# Side-chain replacements in a minibinder against an HTH IS408-type domain

The starting design was a helical minibinder of 76 residues, modelled against a bacterial HTH IS408-type domain-containing protein. All structures and effects on binding described here came from computation, not experiment.

Target sequence: MAKKKKRTAMRKIREILRLHFDSKSSNRQIADALQMSKTNVYNSLSRFKESELTWPIPEDMPDTELQEGI

Starting binder sequence: SPARVRRLHRIRRRAQRIMAYLERIDKEDNPAIDRLMQATAELSDAVERALRDPADDSVDRRLREVARLERLVAAQ

Backbone model:
């Protein structure tokens, strides 16, 4: 349960960012589209905002580097 | 300081309760609820930073902003 939830969130971070920045989707729309809680969406965006990373993320950046950056 | 850490844990739990409540009542797009959810996520991040860094003093400002937005949501 916790392991699957954490792994799912890490795989979805790039999708959250794309929907937020490129599609201008609301956090409710993002949560519905990715089948995750609004809490996880808000927390993911907050961690990105507090990170040194900026959108857009290089398309060849591996998920491990993105995870490390936030 | 043990008192500071205990306070930070209480604030963390409060932020968790606020977020859980907001998820239950958030049935439609509501800008005031959206702002409060964002501020509560930022408070949670500030608590985690303050637990790692004794010099971090941003929690009180974030807590005041959450309290302000709680009043705005309640006034709807």

Residues belong to the binder unless labelled as the target's. In the first helix, Met19 packed on target Thr39, while Glu23 hydrogen-bonded to that threonine and to the backbone of target Lys38 and Thr39. In the following loop, Asp26 formed salt bridges with target Arg28 and Lys38, and the Glu28 backbone hydrogen-bonded to target Arg28.

In the second helix, Asp34 paired with target Lys38 and hydrogen-bonded to target Tyr42, against which Met37, Gln38 and Ala41 packed. Further along, Asp45 hydrogen-bonded to target Ser46, and Arg49 paired with target Glu50. This design served as the first lead.

## Glu23Asn, Asp29Asn and Met37Tyr

Applied together, glutamate 23 to asparagine, aspartate 29 to asparagine and methionine 37 to tyrosine were predicted to be detrimental to binding. No reliable pose emerged. The shorter, neutral Asn23 may have failed to reach the target backbone at Lys38 and Thr39, although the other replacements could also have contributed.

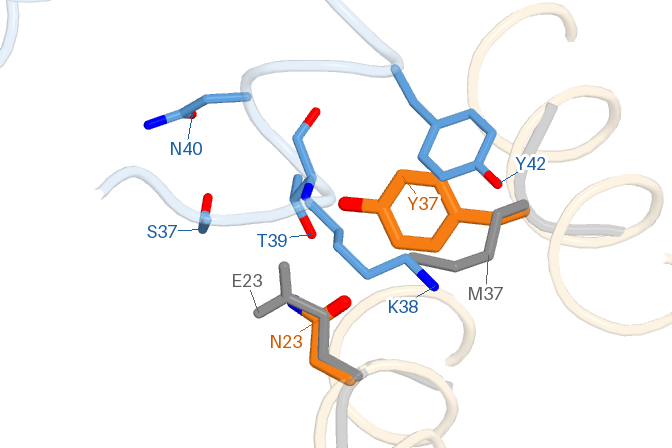
Glu23Asn and Met37Tyr overlaid on the lead's pose near target Lys38, Thr39 and Tyr42, with old side chains gray, new ones orange and target residues blue. Each close-up shows one of several predicted models, with close polar atoms joined by dashes; the text follows the consensus of the predictions, so the two can differ.

## Glu23Tyr, Lys27Leu and Asp34Gln

Changing glutamate 23 to tyrosine, lysine 27 to leucine and aspartate 34 to glutamine made predicted binding weaker. The complex could not be modelled with confidence. Lys27 had no steady contact to lose, so the likelier cause was removal of the carboxylates around target Lys38.

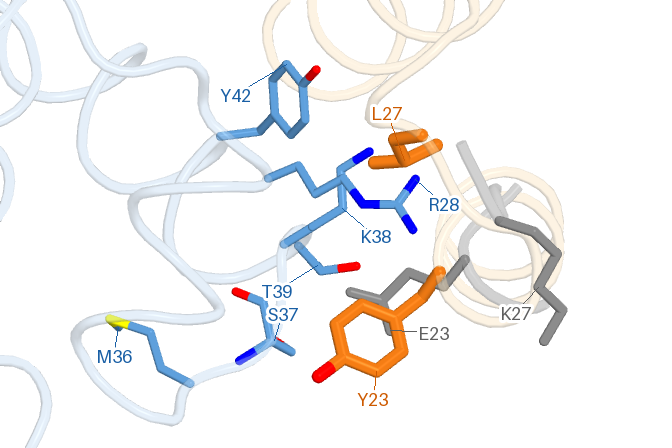
Glu23Tyr and Lys27Leu overlaid on the lead's pose near target Arg28, Lys38 and Thr39.

## Asp34Met and Gln38Tyr

For the variant with aspartate 34 to methionine and glutamine 38 to tyrosine, computed affinity declined. Its placement was uncertain. Methionine could not reproduce the salt bridge to target Lys38, and the new ring may have been awkward beside target Tyr42.

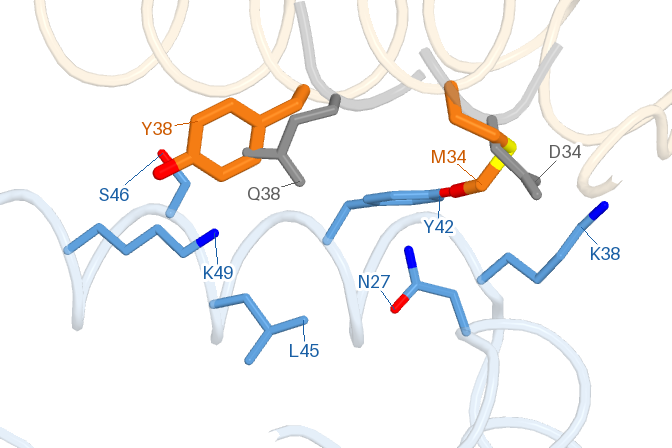
Gln38Tyr and Asp34Met with target Lys38, Tyr42 and Lys49.

## Met37Arg and Glu42Arg

Relative to the current lead, methionine 37 to arginine with glutamate 42 to arginine gave a poorer predicted binder. No dependable pose was found. Met37 had packed on target Lys38 and Tyr42, while Glu42 only grazed target Ser46. Added positive charge plausibly suited this lysine-bearing surface badly.

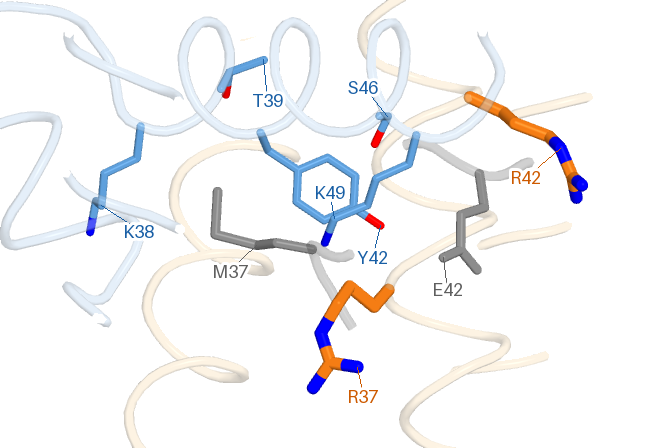
Met37Arg and Glu42Arg with target Lys38, Tyr42, Ser46 and Lys49.

## Asp26Tyr, Gln38Ile and Ala41Ser

Aspartate 26 to tyrosine, glutamine 38 to isoleucine and alanine 41 to serine were predicted to render the binder less potent. The binding mode was unresolved. The variant removed the charge linking target Arg28 and Lys38 and altered packing partners of target Tyr42; either could have mattered.

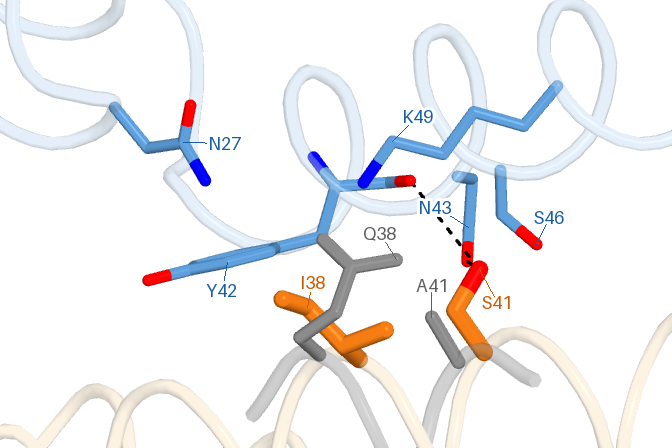
Ala41Ser and Gln38Ile with target Tyr42, Asn43 and Ser46.

## Asp29His

Applied alone, aspartate 29 to histidine was predicted to be roughly neutral for binding. Loop residue Asp29 had only brushed target Arg28, and histidine made no steady contact. Elsewhere, Glu23 gained packing on target Lys38, Asp34 lost its salt bridge to that lysine, and Glu42 approached target Glu50. Position 29 appeared peripheral, and the starting design remained the lead.

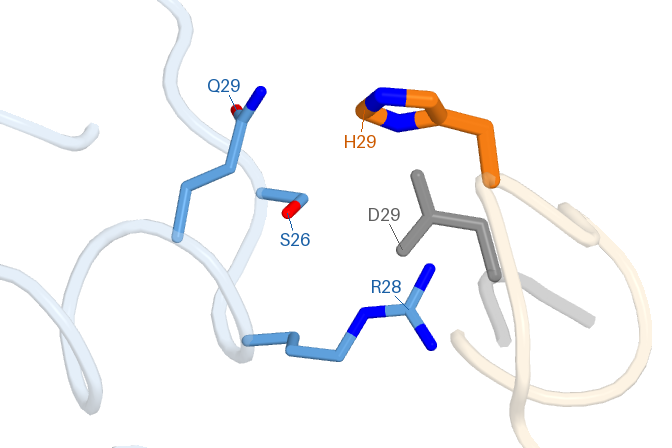
Asp29His with target Ser26, Arg28 and Gln29.

## Glu28Gln, Asp29Asn and Asp34Phe

Changing glutamate 28 to glutamine, aspartate 29 to asparagine and aspartate 34 to phenylalanine weakened modelled binding. No convincing pose remained. Glu28 had bonded through its backbone, which glutamine shares, so suspicion fell on the overall loss of negative charge or the bulky ring at position 34.

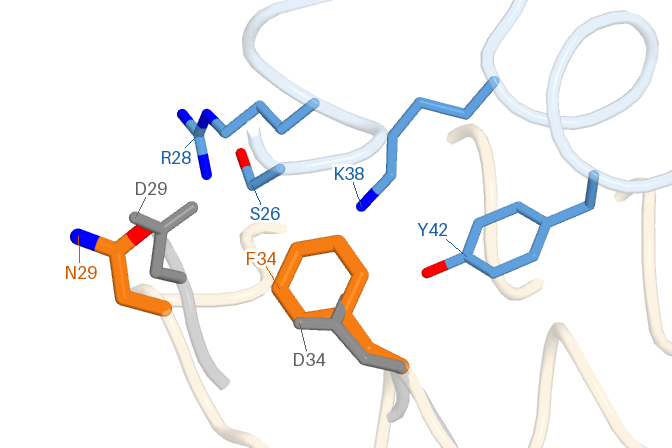
Asp34Phe and Asp29Asn overlaid on the lead's pose near target Arg28, Lys38 and Tyr42.

## Asp29Gly and Ala41Glu

With aspartate 29 to glycine and alanine 41 to glutamate, predicted affinity fell. The binder could not be placed reliably. Ala41 had sat against target Tyr42 and Asn43, where a longer, charged side chain may have been hard to bury. Glycine could also have loosened the loop.

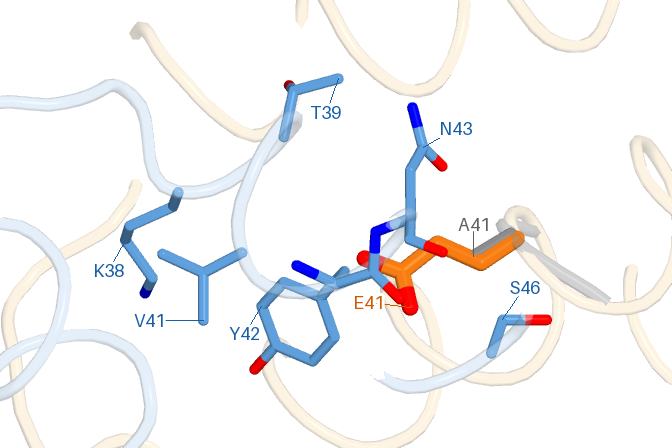
Ala41Glu overlaid on the lead's pose near target Tyr42, Asn43 and Ser46.

## Met37Phe

Relative to the current lead, methionine 37 to phenylalanine gave a far better predicted binder. Both residues packed on target Lys38 and Tyr42, so new partners did not explain the gain. A rigid, flat ring probably fitted the lysine's aliphatic stem and the tyrosine ring more closely than flexible methionine did. This variant became the lead.

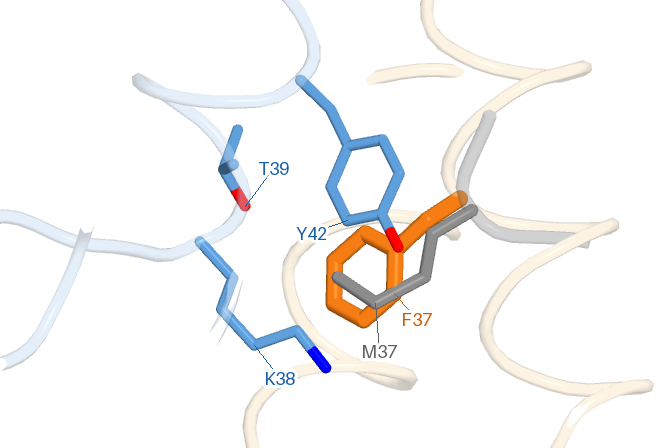
Met37Phe with target Lys38, Thr39 and Tyr42.

## Phe37Tyr, Glu42Lys and Asp45Glu

Phenylalanine 37 to tyrosine, glutamate 42 to lysine and aspartate 45 to glutamate were expected to render the binder far less potent. No trustworthy pose was obtained. Possible causes included burial of a hydroxyl at position 37, charge reversal near target Lys49, and disturbance of the Asp45 hydrogen bonds to target Ser46 and Arg47.

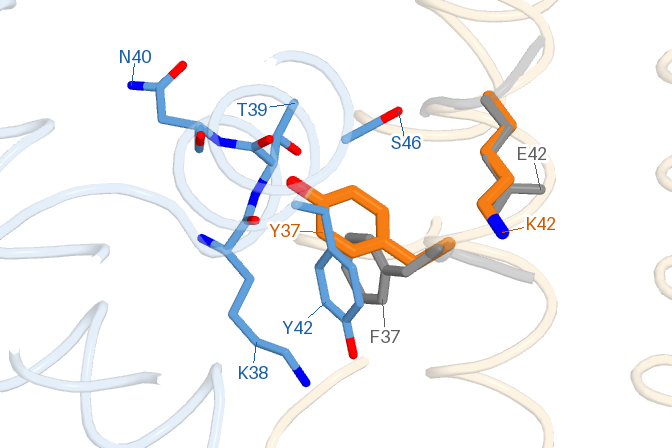
Phe37Tyr and Glu42Lys overlaid on the lead's pose near target Lys38, Tyr42 and Ser46.

## Gln38Glu and Glu42Asp

Applied together, glutamine 38 to glutamate and glutamate 42 to aspartate were predicted to be beneficial for binding. Glu38 kept the packing on target Tyr42, and both new carboxylates formed salt bridges with target Lys49. Asp42 also hydrogen-bonded to target Ser46, while Asp45 lost its hydrogen bonds and moved near the like-charged target Glu50. Engaging the lysine apparently outweighed those costs, and both replacements were carried forward.

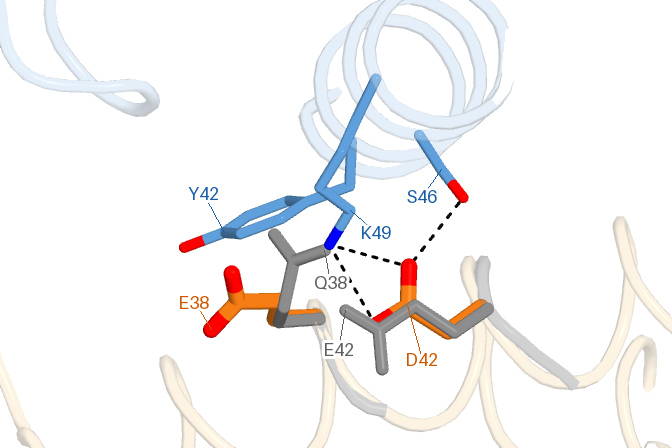
Gln38Glu and Glu42Asp with target Tyr42, Ser46 and Lys49.

## Glu28Ile, Phe37Ser and Glu38Arg

Changing glutamate 28 to isoleucine, phenylalanine 37 to serine and glutamate 38 to arginine made computed binding much weaker. The pose became uncertain. Serine was probably too small to cover target Lys38 and Tyr42, and arginine would be expected to repel target Lys49.

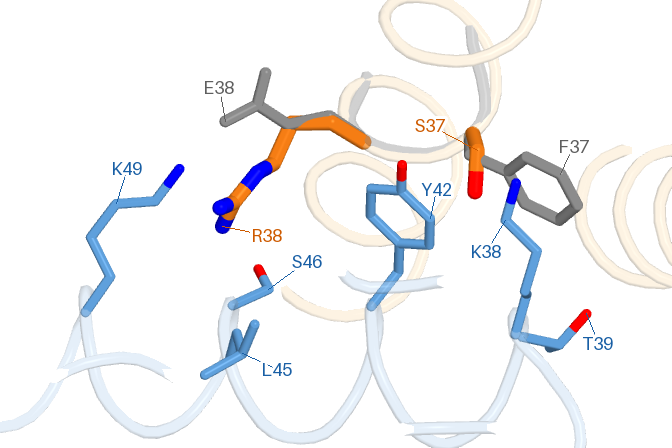
Phe37Ser and Glu38Arg overlaid on the lead's pose near target Lys38, Tyr42 and Lys49.

## Glu23Gln, Asp26Ser and Ala41Val

For the variant with glutamate 23 to glutamine, aspartate 26 to serine and alanine 41 to valine, predicted affinity declined sharply. No reliable complex emerged. Glutamine kept the length of Glu23 but not its charge, and serine could not form salt bridges with target Arg28 and Lys38. These losses may have mattered more than the added bulk of valine.

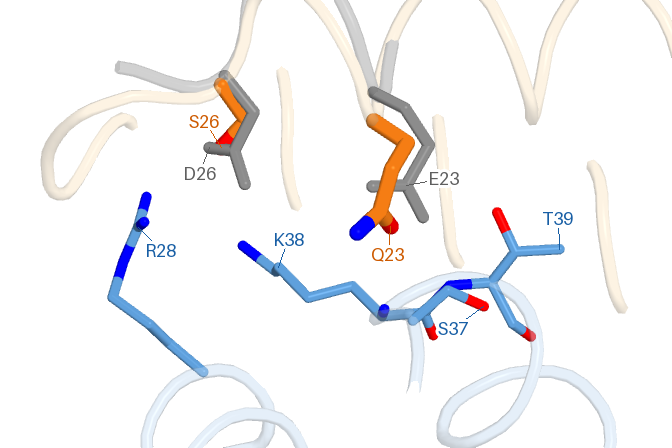
Glu23Gln and Asp26Ser overlaid on the lead's pose near target Arg28, Lys38 and Thr39.

## Asp26Ala and Lys27Asp

Relative to the current lead, aspartate 26 to alanine with lysine 27 to aspartate gave a far poorer predicted binder. Its placement was unresolved. Asp26 had bridged target Arg28 and Lys38, whereas Lys27 scarcely reached the target. A carboxylate one residue along did not compensate, suggesting that the location of the charge mattered.

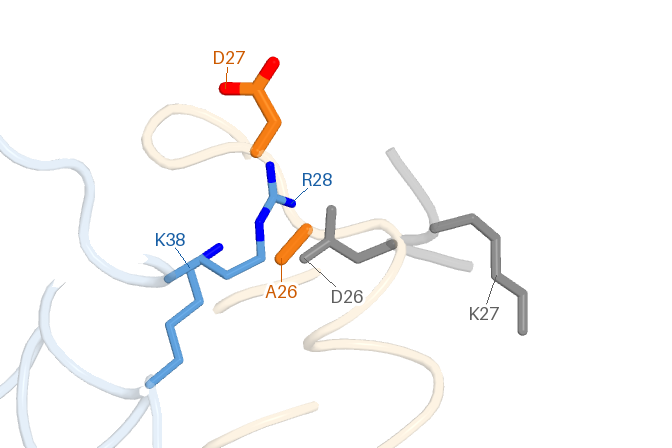
Asp26Ala and Lys27Asp with target Arg28 and Lys38.

## Glu38Tyr, Ala41Ile and Arg49Tyr

Glutamate 38 to tyrosine, alanine 41 to isoleucine and arginine 49 to tyrosine were predicted to render the binder less potent. Tyr38 hydrogen-bonded to target Asn27 and packed on target Tyr42 and Ser46, but gave up the salt bridge to target Lys49. Ile41 kept alanine's partners, while Tyr49 lost hold of target Glu50.

Elsewhere, Asp26 parted from target Arg28, and Asp34 and Phe37 from target Lys38. New backbone hydrogen bonds to that lysine apparently did not offset these losses.

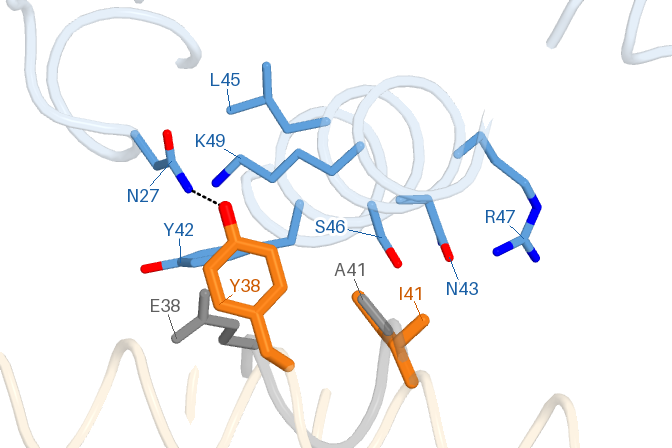
Glu38Tyr and Ala41Ile with target Asn27, Tyr42, Asn43 and Lys49.

## Glu23Gln, Asp34Glu and Phe37Arg

Applied together, glutamate 23 to glutamine, aspartate 34 to glutamate and phenylalanine 37 to arginine were predicted to be strongly detrimental. No credible pose was found. All three positions had contacted target Lys38. Glu34 preserved its charge, but neutralizing position 23 and exchanging the ring for a cation probably made the site less hospitable to that lysine.

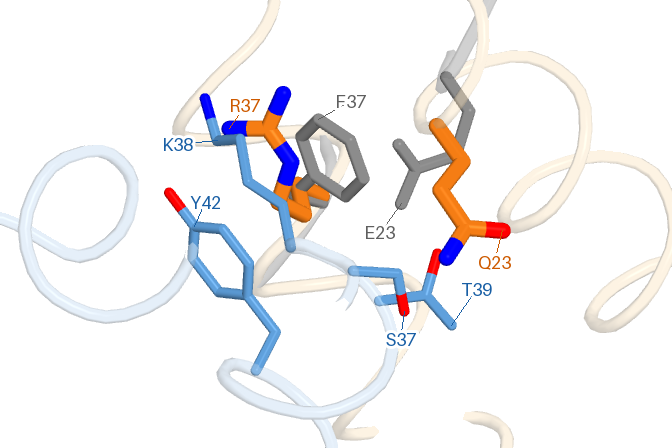
Glu23Gln and Phe37Arg overlaid on the lead's pose near target Lys38, Thr39 and Tyr42.

## Met19Phe, Ser44Asn and Asp45Thr

Changing methionine 19 to phenylalanine, serine 44 to asparagine and aspartate 45 to threonine made predicted binding stronger. Phe19 extended the packing on target Thr39 to target Asn43, and Asn44 hydrogen-bonded to that asparagine, which serine had only grazed. Thr45 hydrogen-bonded to target Ser46 and packed on target Glu50 without aspartate's like charge.

Elsewhere, Glu48 paired with target Arg47 and the Ala41 backbone bonded to target Ser46, although Asp42 drew near target Glu50. No single replacement could be credited, and all three entered the lead.

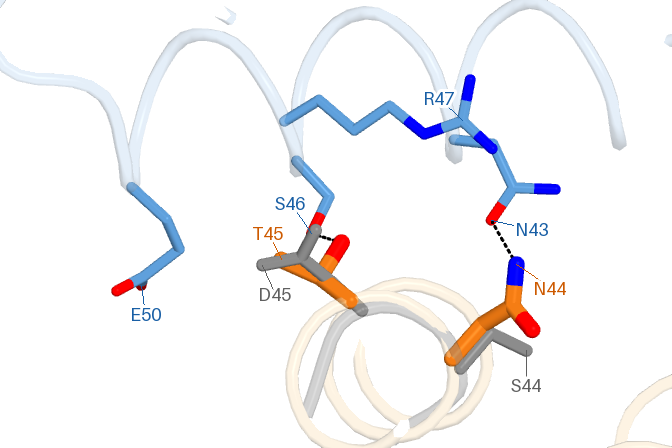
Asp45Thr and Ser44Asn with target Asn43, Ser46, Arg47 and Glu50.

## Glu23Ser and Ala41Lys

With glutamate 23 to serine and alanine 41 to lysine, computed affinity dropped steeply. The complex was poorly defined. Serine probably fell short of the target backbone at Lys38 and Thr39, and lysine brought length and charge to the close packing against target Tyr42 and Asn43.

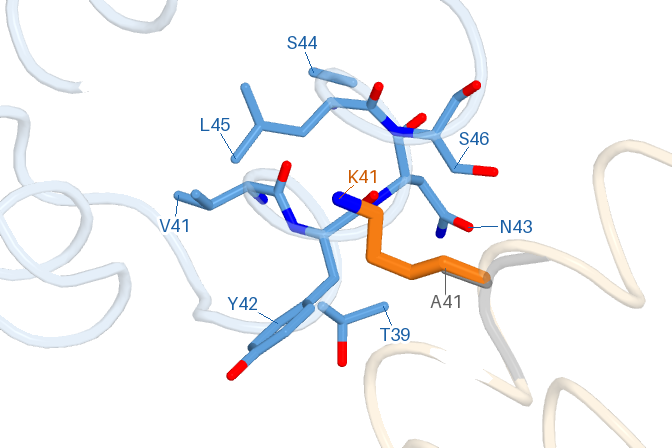
Ala41Lys overlaid on the lead's pose near target Tyr42, Asn43 and Ser46.

## Glu23Thr, Phe37Leu and Thr45His

Relative to the current lead, glutamate 23 to threonine, phenylalanine 37 to leucine and threonine 45 to histidine gave a much poorer predicted binder. No dependable pose remained. Thr23 lacked glutamate's reach and charge, Leu37 lacked the flat ring, and His45 may have crowded target Ser46 and Glu50. Their effects could not be separated.

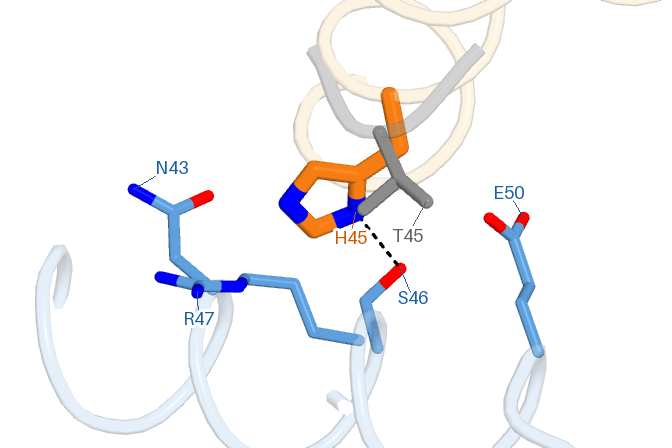
Thr45His with target Ser46, Arg47 and Glu50.

## The final design

The best design carried Phe19, Phe37, Glu38, Asp42, Asn44 and Thr45. Its interface was modelled with confidence, and its predicted binding was far stronger than that of the start. Unchanged Asp29 and Arg62 also formed salt bridges in this model, with target Arg28 and Glu50 respectively.

Final binder sequence: SPARVRRLHRIRRRAQRIFAYLERIDKEDNPAIDRLFEATADLNTAVERALRDPADDSVDRRLREVARLERLVAAQ

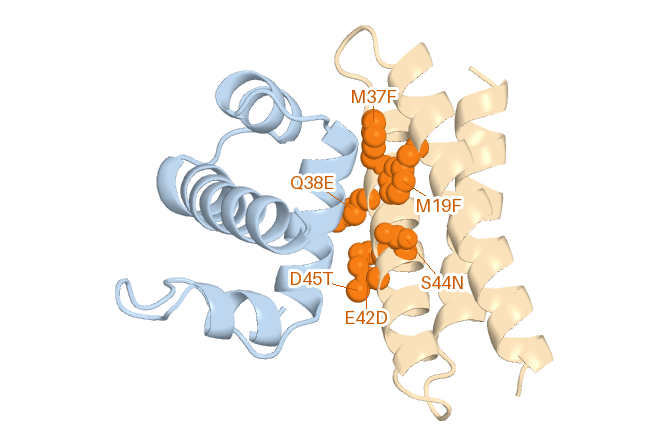
The final complex, with the target pale blue, the binder pale orange and side chains differing from the start as orange spheres.

## What the target asks of a binder

The predictions favored an aromatic and small-residue core against target Tyr42, flanked by well-placed acids. Phenylalanine at position 37 was the only gain traced to a single replacement. Alanine suited position 41; isoleucine could be accommodated, though in a variant with weaker predicted binding.

On one flank, the models favored Glu23 against the target backbone at Lys38 and Thr39, Asp26 between target Arg28 and Lys38, and Asp34 beside target Lys38 and Tyr42. Every variant altering these acids fared worse, although each carried other replacements. On the other flank, they favored carboxylates at positions 38 and 42 for target Lys49, with Arg49 facing target Glu50. Phe19 and Asn44 at target Asn43 were favored as a set with a small, neutral hydrogen-bonding residue at position 45, while position 29 tolerated histidine.

The predictions argued against removing the anchoring acids, trading salt bridges for aromatic bulk, or placing charge at positions 37 and 41 or cations at 38 and 42.